# Fitting a helical minibinder to a CinA-like protein

An arginine projected from a helix at one end of the binding site, offering a positive charge to acidic partners and a long side chain to nonpolar ones. It belonged to the target, the competence/damage-inducible CinA-like protein from Pseudomonadota.

Target sequence: MLVTDAQLQQLATRVAAALSARAWRLVTAESLTGGQIAKVCTDIPGSSAWFDRAFVTYSPQAKQEMLGLSSELLERAGIVSEAVAAAMASAALARSQAEVSIAVTGVAGPGGGSAQTPVGTLCCAWMDRDRLAEKQPPQVETCHFNGDRDQVRRQSVQYSLARLLDILA

Starting binder sequence: KKLSEDEMFLKYAWLLALVRSKGSGEVVKSMDDFFDALEDYADEDPDESDIFEEYLDEMEEEYEE

Structure prediction before any mutation:
Amino acid sequence: MLVTDAQLQQLATRVAAALSARAWRLVTAESLTGGQIAKVCTDIPGSSAWFDRAFVTYSPQAKQEMLGLSSELLERAGIVSEAVAAAMASAALARSQAEVSIAVTGVAGPGGGSAQTPVGTLCCAWMDRDRLAEKQPPQVETCHFNGDRDQVRRQSVQYSLARLLDILA
Amino acid sequence: KKLSEDEMFLKYAWLLALVRSKGSGEVVKSMDDFFDALEDYADEDPDESDIFEEYLDEMEEEYEE
């Protein structure tokens, strides 16, 4: 239940090893996590070898300006959606030197929830250049976490990195 | 089987985002605009054009006009 810094550090160390084994680099597109995925990754010494960059697209306008997402997409799908997460992951990959991307959008709380996207909602997407070459769309998932704002953000970081390990295996 | 305009935008938003990131940031408000953006990109990038043309064919079969 409580996600600790030590748990996140151990997970990032495993991600570092998996990415290094592939000679791949990671790019992130973060909203609700505020850059915490990038922070957890870059806490690992030597991370510049496997971590490329992060787009912290915290506002809807930032998603449009930094990642080129259209206002129509944001209006039709909603900011917290699998479609927006997938578009963020795809755009981040294309705007970087990385071979794999993670995108996260969601509701960390305590406010900002709705019936469709209650507080604790994470929409996450993963994309990589092999999937693109094989004509496969980004992988997407929606999760619902419990806990306060800090724990929702930490669970989002944990989940996104854990699923990246599964994808890299 | 056939998808509405809204369903198409949602299903292929990731592909449009990819194309807009590699090419122009033109406004896409309709499926005609969407198809035009993909066609323009496929014409400009010969290394990836076959992949995008396959997506265009798939999208044309799926779209309910």
């Amino acid at each position: 239940m409580l996600v600790t810094d030590a748990q996140l550090q151990q997970l990032a160390t495993r991600v570092a090893a998996a990415l290094s084994a592939r000679a791949w680099r990671l790019v992130t597109a973060e909203s609700l996590t505020g850059g915490q995925i990038a922070k957890v990754c870059t806490d690992i010494p030597g991370s510049s070898a496997w971590f490329d960059r992060a787009f912290v697209t915290y506002s809807p306008q930032a998603k449009q300006e930094m990642l080129g997402l259209s206002s129509e997409l944001l209006e039709r799908a909603g900011i917290v959606s699998e479609a927006v997460a997938a578009a963020m992951a795809s755009a981040a990959l294309a705007r970087s030197q990385a071979e794999v991307s993670i995108a996260v959008t969601g509701v960390a709380g305590p406010g900002g929830g709705s019936a469709q996207t209650p507080v604790g909602t994470l929409c996450c997407a993963w994309m990589d250049r092999d999937r693109l070459a094989e004509k496969q769309p980004p992988q997407v998932e929606t999760c619902h976490f419990n806990g306060d704002r800090d724990q929702v953000r930490r669970q989002s970081v944990q989940y996104s990195l854990a699923r990246l390990l599964d994808i890299l295996a | 089987k056939k998808l509405s305009e809204d369903e198409m935008f949602l299903k292929y938003a990731w592909l449009l985002a990819l194309v807009r990131s590699k090419g122009s940031g033109e406004v896409v408000k309709s499926m005609d605009d969407f198809f035009d953006a993909l066609e323009d990109y496929a014409d400009e990038d010969p290394d990836e054009s076959d992949i995008f043309e396959e997506y265009l064919d798939e999208m044309e079969e799926e779209y309910e006009e």

Every structure and binding outcome described here was computed, not measured.

The binder had 65 residues, so all higher residue numbers below belong to the target. Its first helix met target Arg76 with Glu5, Asp6 and Phe9, then crossed an alanine-rich surface toward Arg95, setting Trp14 among Ala86, Ser90, Met127, Pro137 and Pro138. Its third helix lay against target Lys135. Each variant was made from the running best, initially this design, and compared with it.

## p.Leu18Tyr + p.Arg20Gln

The variant p.Leu18Tyr + p.Arg20Gln ranked higher and became the running best. In the first helix, Tyr18 kept leucine's contacts with target Ala94 and Leu132 and also reached Ser90. Gln20 lost arginine's hydrogen bond to the Gly68 backbone, and binder Glu5, Ile51 and Tyr55 lost interactions too. Broader coverage by the aromatic ring may have outweighed these losses, although neither mutation was tested alone.

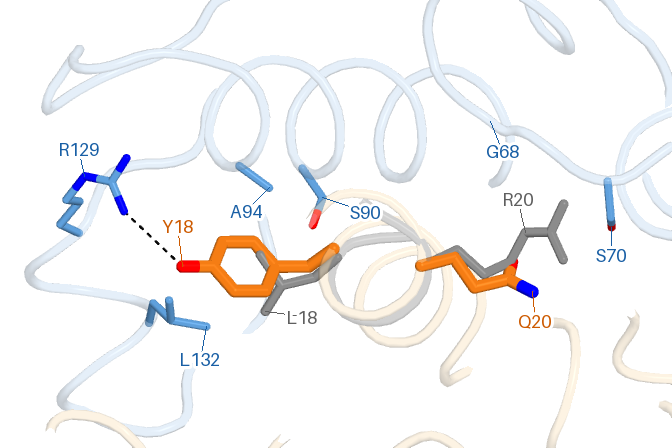
The p.Leu18Tyr + p.Arg20Gln sites, with old side chains gray, new ones orange, and target Gly68, Ser70, Ser90, Ala94, Arg129 and Leu132 blue. The close-ups each come from a single predicted structure, whose polar contacts are dashed; a bond that most other predictions lack is treated as absent in the text.

## p.Leu10Glu + p.Ala17Gly

Combining p.Leu10Glu + p.Ala17Gly produced a large predicted loss. Binder Leu10 had rested against target Arg76 and Ala77, whereas glutamate only grazed Ala83. Gly17 lacked the methyl group that had met target Ala87. Thinner nonpolar packing along the first helix was a plausible cause, despite a restored salt bridge from binder Glu5 to Arg76.

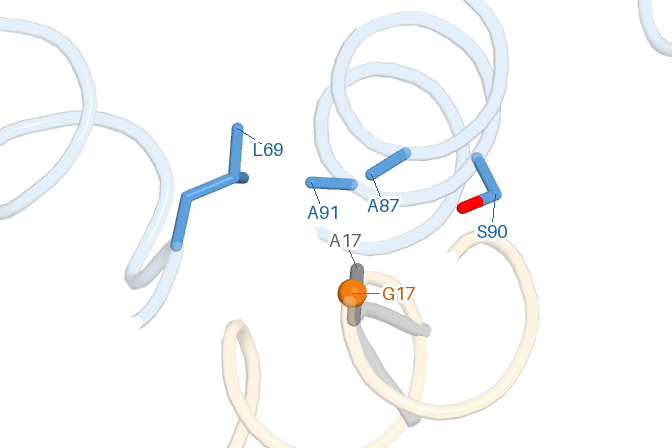
The p.Ala17Gly site beside target Leu69, Ala87, Ser90 and Ala91.

## p.Leu10Glu + p.Ala17Ser

Predicted affinity fell with p.Leu10Glu + p.Ala17Ser. Serine preserved the contact with target Ala87, but Glu10 found no lasting partner, and binder Phe9 came away from Arg76. This pointed toward the missing leucine as a liability, without excluding a cost for placing a hydroxyl against a nonpolar surface.

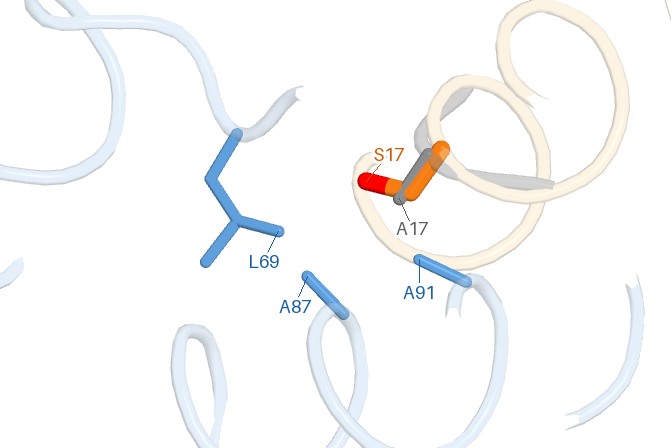
The p.Ala17Ser site beside target Leu69, Ala87 and Ala91.

## p.Ser21Tyr + p.Tyr55Ser

The pair p.Ser21Tyr + p.Tyr55Ser ranked far lower, and the binder could not be placed reliably. Ser21 had fitted against target Ala91 and Arg95, hydrogen-bonding to the latter, while Tyr55 had leaned on Lys135. A ring may have been too bulky at position 21, or serine too small at 55, but no trustworthy new contacts were available to decide.

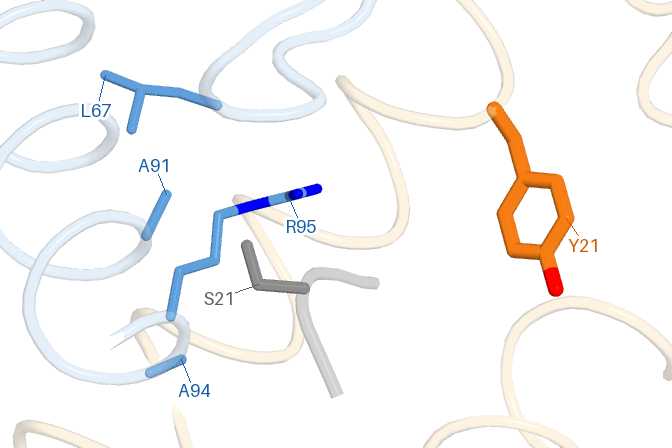
The p.Ser21Tyr mutation laid onto the earlier design's pose, near target Leu67, Ala91, Ala94 and Arg95.

## p.Ala13Pro + p.Ser21Ala

Together, p.Ala13Pro + p.Ser21Ala were predicted to be severely damaging. Pro13 still touched target Leu73, and Ala21 still touched Ala91 and Arg95, though without serine's hydrogen bond. Binder Trp14 lost contact with Leu132. These modest changes hardly explained the result. Proline lacks the amide hydrogen needed within a helix, so it may have strained the binder's main contact helix.

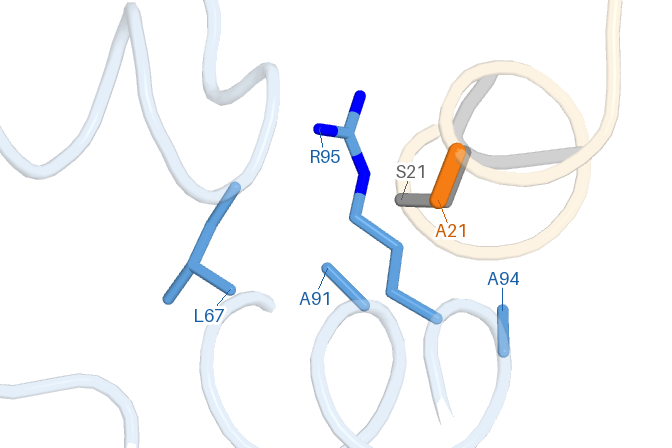
The p.Ser21Ala site with target Leu67, Ala91, Ala94 and Arg95.

## p.Ser21Ala + p.Lys29Asp

With p.Ser21Ala + p.Lys29Asp, predicted affinity was about unchanged, and the running best stood. Ala21 retained its packing and made a backbone hydrogen bond with target Arg95, suggesting that the serine hydroxyl was dispensable. In the binder's loop, Asp29 put a negative charge near target Glu72, which lysine had only brushed, without an evident net penalty.

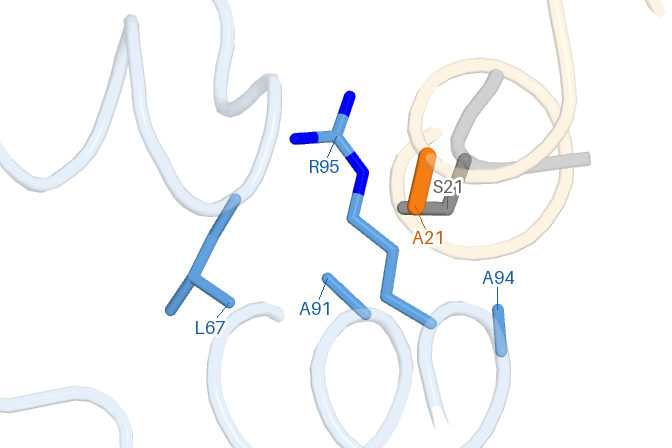
Target Leu67, Ala91, Ala94 and Arg95 around the binder's p.Ser21Ala mutation.

## p.Leu10Tyr + p.Ser21Ala

The mutations p.Leu10Tyr + p.Ser21Ala were predicted to be tolerated, ranking about level with the running best without replacing it. Tyr10 covered target Arg76 and Ala77 as leucine had and added a hydrogen bond to the Arg76 backbone. Ala21 behaved as in the preceding variant. Position 10 thus appeared to accept another large side chain that preserved its packing.

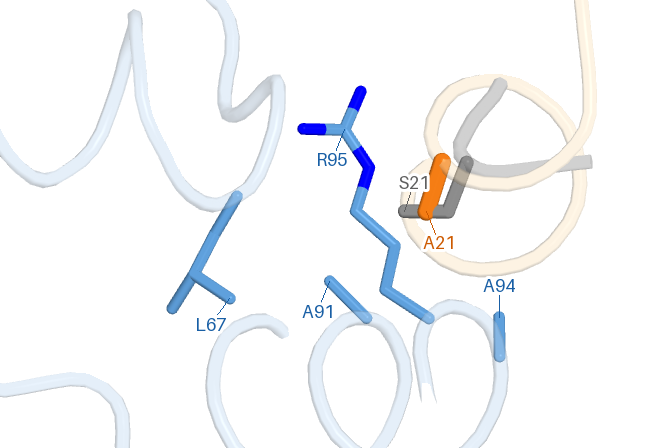
The p.Ser21Ala mutation facing target Leu67, Ala91, Ala94 and Arg95.

## p.Glu5Asp + p.Ala17Gly

A poorer predicted binder resulted from p.Glu5Asp + p.Ala17Gly. Either acid at position 5 made only glancing contact with target Arg76. Gly17 exchanged alanine's packing on Ala87 for faint contacts with Leu67, Ala87, Ser90 and Ala91. Both new residues favor helices less than those they replaced, which may have added to the cost in this background.

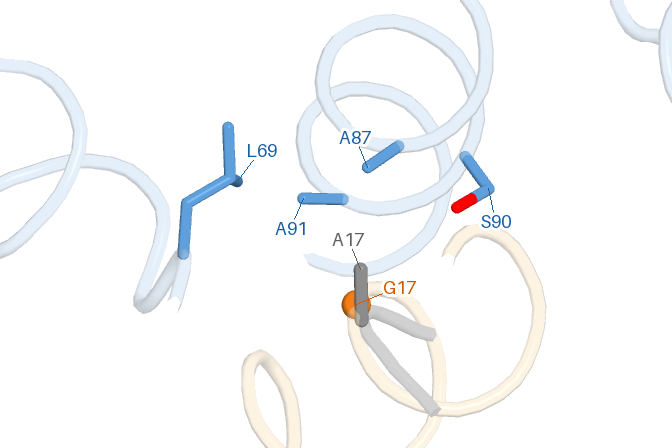
Target Leu69, Ala87, Ser90 and Ala91 around the binder's p.Ala17Gly mutation.

## p.Asp6Glu + p.Trp14Ser

Predicted affinity fell steeply with p.Asp6Glu + p.Trp14Ser, and no dependable binding arrangement emerged. Trp14 had contacted target Ala86, Ser90, Met127, Leu132, Pro137 and Pro138, a largely nonpolar pocket that serine could scarcely fill. Removal of this anchor was the likelier cause, although lengthening Asp6 could also have disturbed its salt bridge with Arg76.

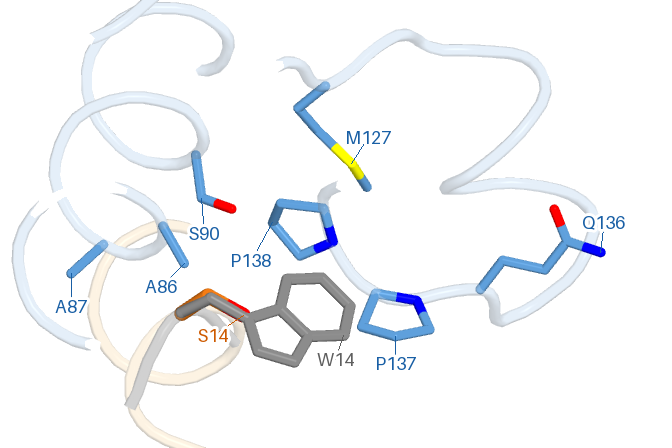
The p.Trp14Ser site among target Ala86, Ala87, Ser90, Met127, Gln136, Pro137 and Pro138.

## p.Ser21Ala + p.Tyr55Leu

Combining p.Ser21Ala + p.Tyr55Leu gave a predicted gain, and both mutations entered the running best. Ala21 again lay against target Ala91 and Arg95, with a backbone hydrogen bond to the latter. In the third helix, Leu55 met Lys135 just as tyrosine had. Since Ala21 had brought no gain in other pairings, leucine may have contributed, but the contacts did not reveal how.

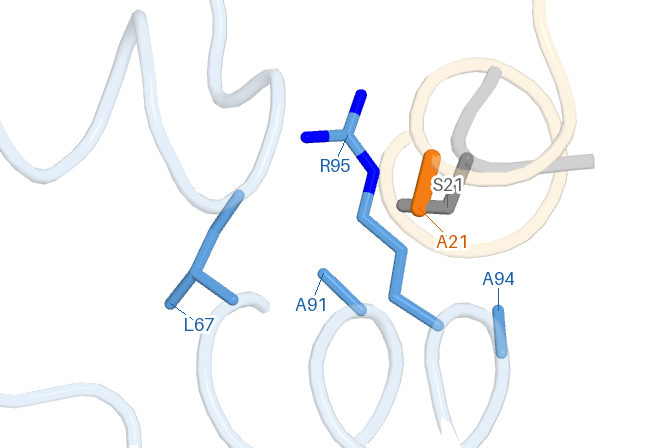
The p.Ser21Ala site next to target Leu67, Ala91, Ala94 and Arg95.

## p.Val27Glu + p.Glu65Asn

The variant p.Val27Glu + p.Glu65Asn ranked about the same and was not retained. Binder Val27, in a loop, had only skimmed target Glu72, and glutamate there made no persistent contact. The binder's last residue stayed clear of the target in either form, consistent with the neutral outcome.

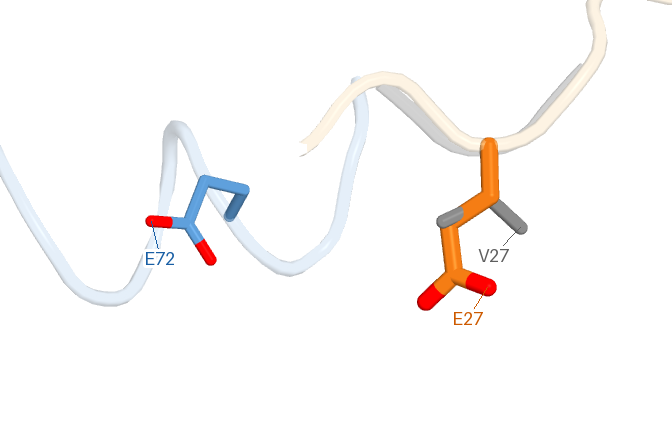
The p.Val27Glu site near target Glu72.

## p.Ala17Gly + p.Val27Glu

Together, p.Ala17Gly + p.Val27Glu were predicted to be advantageous and were carried forward. Gly17 only grazed target Leu67, Ala87 and Ala91, and Glu27 had no stable partner. Elsewhere, binder Phe9 gained packing on Glu72, Ala13 reached Ala83, and Val28 formed a backbone hydrogen bond with Ser70, while Trp14 left Leu132.

Removing the methyl group may have let the helix settle differently. Yet glycine had appeared in poorer variants, and Glu27 in a neutral one, so any benefit probably depended on their pairing or on the newly acquired Ala21 and Leu55.

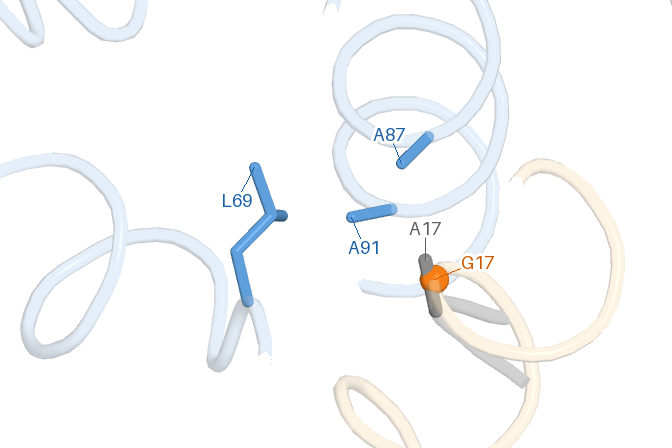
The p.Ala17Gly mutation facing target Leu69, Ala87 and Ala91.

## p.Leu10Asp + p.Tyr18Phe

The pair p.Leu10Asp + p.Tyr18Phe ranked lower. Phe18 kept tyrosine's contacts and added target Leu93 and Met127, but Asp10 gave up Ala77 and merely brushed Ala83. The recently gained contacts with Glu72 and Ser70 also disappeared. An acid at position 10 again seemed costly, perhaps masking any benefit from phenylalanine.

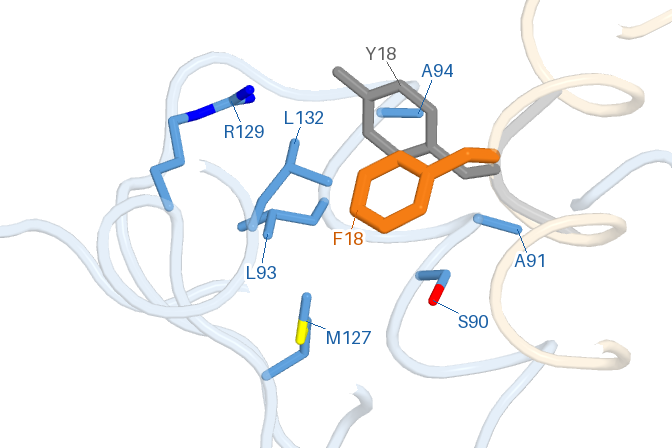
The p.Tyr18Phe site among target Ser90, Ala91, Leu93, Ala94, Met127, Arg129 and Leu132.

## p.Phe9Pro + p.Glu54Asn

Introducing p.Phe9Pro + p.Glu54Asn caused a large predicted loss. The Phe9 ring had covered target Glu72 and Arg76, whereas proline scarcely reached Leu73 and Arg76 and may have distorted the helix. Neutral Asn54 still touched Lys135 but could not keep the salt bridge. Binder Glu5 also lost its hold on Arg76, so charge pairing suffered in both contact helices.

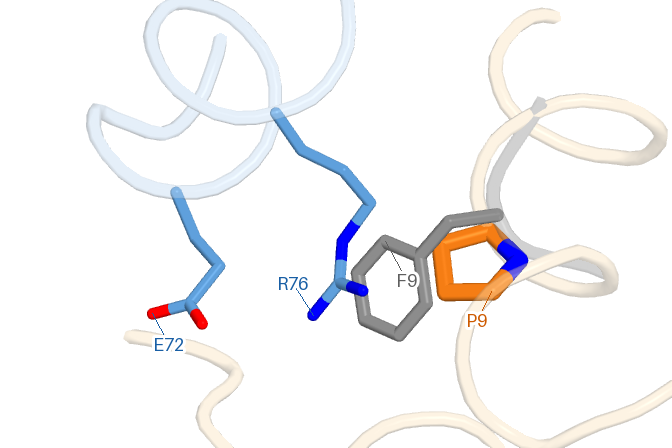
The p.Phe9Pro site beside target Glu72 and Arg76.

## p.Ala13Glu + p.Lys22Leu

The variant p.Ala13Glu + p.Lys22Leu was a much poorer predicted binder. Glu13 kept alanine's contact with target Leu73 and hydrogen-bonded to Ser70, but lost Ala83. Leu22 retained little of lysine's packing on Ala94. A long, charged side chain at position 13 may have displaced the helix, since binder Glu5 left Arg76 and Phe9 left Glu72. New salt bridges to target Arg129 and Lys135 did not compensate.

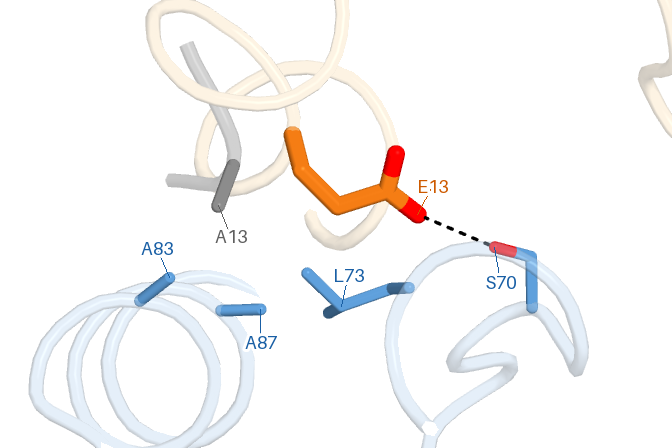
The p.Ala13Glu site among target Ser70, Leu73, Ala83 and Ala87.

## p.Glu26Val + p.Phe34Met

Predicted affinity hardly moved with p.Glu26Val + p.Phe34Met, and neither mutation was kept. Position 26 in the binder's loop and position 34 in its second helix made no sustained target contact before or after. Binder Val28 lost its backbone hydrogen bond with Ser70, suggesting that this bond was not essential.

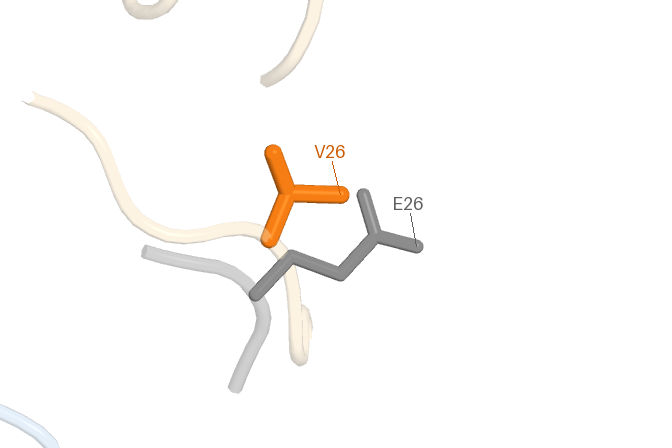
The p.Glu26Val site, with no target residue near enough to be drawn.

## p.Glu5Gln + p.Lys29Asn

The mutations p.Glu5Gln + p.Lys29Asn were predicted to be damaging. Both loosened contact with target Arg76: Gln5 lost glutamate's packing and salt bridge, and Asn29 lost the backbone hydrogen bond made by lysine. Binder Phe9 and Val28 also lost contacts. The result supported a role for the residues surrounding Arg76, without separating the mutations' effects.

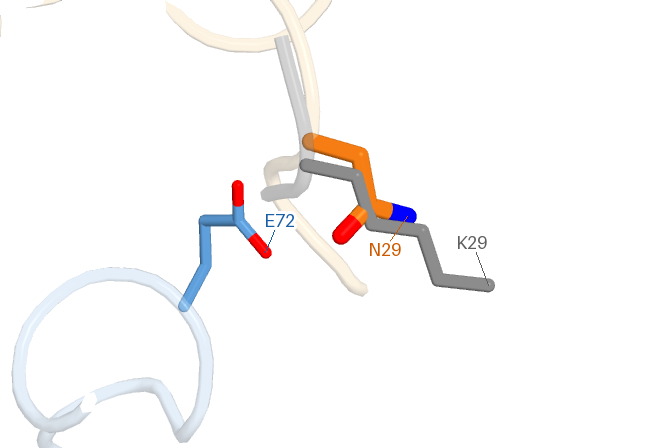
The p.Lys29Asn site near target Glu72.

## p.Leu10Glu + p.Phe52Asp

With p.Leu10Glu + p.Phe52Asp, the design ranked lower. Glu10 lay against target Ala83 in place of Ala77. In the third helix, Asp52 lost phenylalanine's packing on Leu132 and only grazed Lys135, while neighboring Ile51 and Glu54 lost some packing too. Either exchange of a nonpolar side chain for an acid could have accounted for the predicted loss.

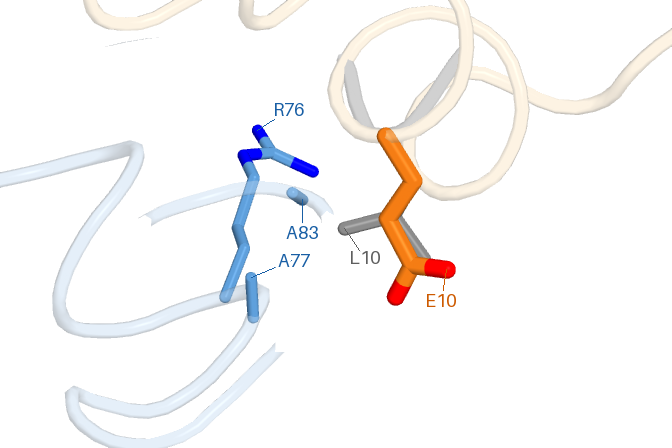
The p.Leu10Glu site beside target Arg76, Ala77 and Ala83.

## The resulting design

The best design overall carried p.Ala17Gly + p.Leu18Tyr + p.Arg20Gln + p.Ser21Ala + p.Val27Glu + p.Tyr55Leu. It ranked far higher than the starting design, and its interface was predicted with confidence.

Final binder sequence: KKLSEDEMFLKYAWLLGYVQAKGSGEEVKSMDDFFDALEDYADEDPDESDIFEELLDEMEEEYEE

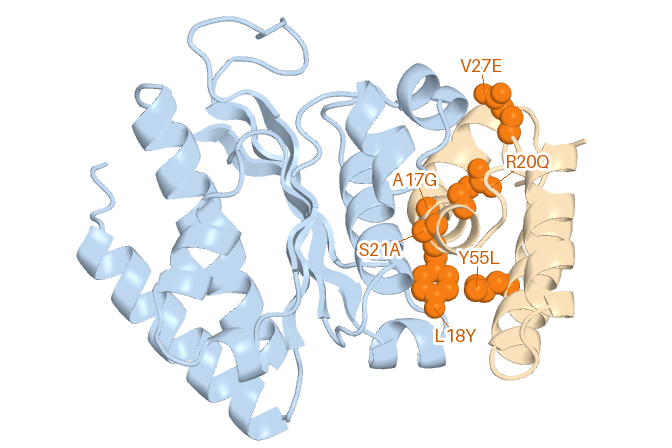
The whole final complex, with the target pale blue, the binder pale orange, and side chains that differ from the start shown as orange spheres.

## What this target asks of a binder

The predictions favored a first helix anchored by Trp14 in the pocket around target Ala86, Met127, Pro137 and Pro138, with an aromatic residue at position 18 covering Ser90, Ala94 and Leu132. Small side chains suited binder positions 13, 17 and 21, which faced the target's alanine-rich helix, although glycine at 17 was favored in only one combination.

Target Arg76 and Lys135 were best met with both charge and packing. Binder Glu5 and Asp6 paired with Arg76, supported by Phe9, Lys29 and a leucine or tyrosine at position 10. Glu54 paired with Lys135, while nonpolar residues at 51, 52 and 55 covered that lysine and nearby Leu132 and Ala133.

Because mutations came in pairs, individual liabilities remained inferences. The predictions argued against acids at binder positions 10, 13 and 52, proline within the first helix, a bulky ring at 21, a small residue at 14, and neutralizing the acids that paired with target Arg76 and Lys135.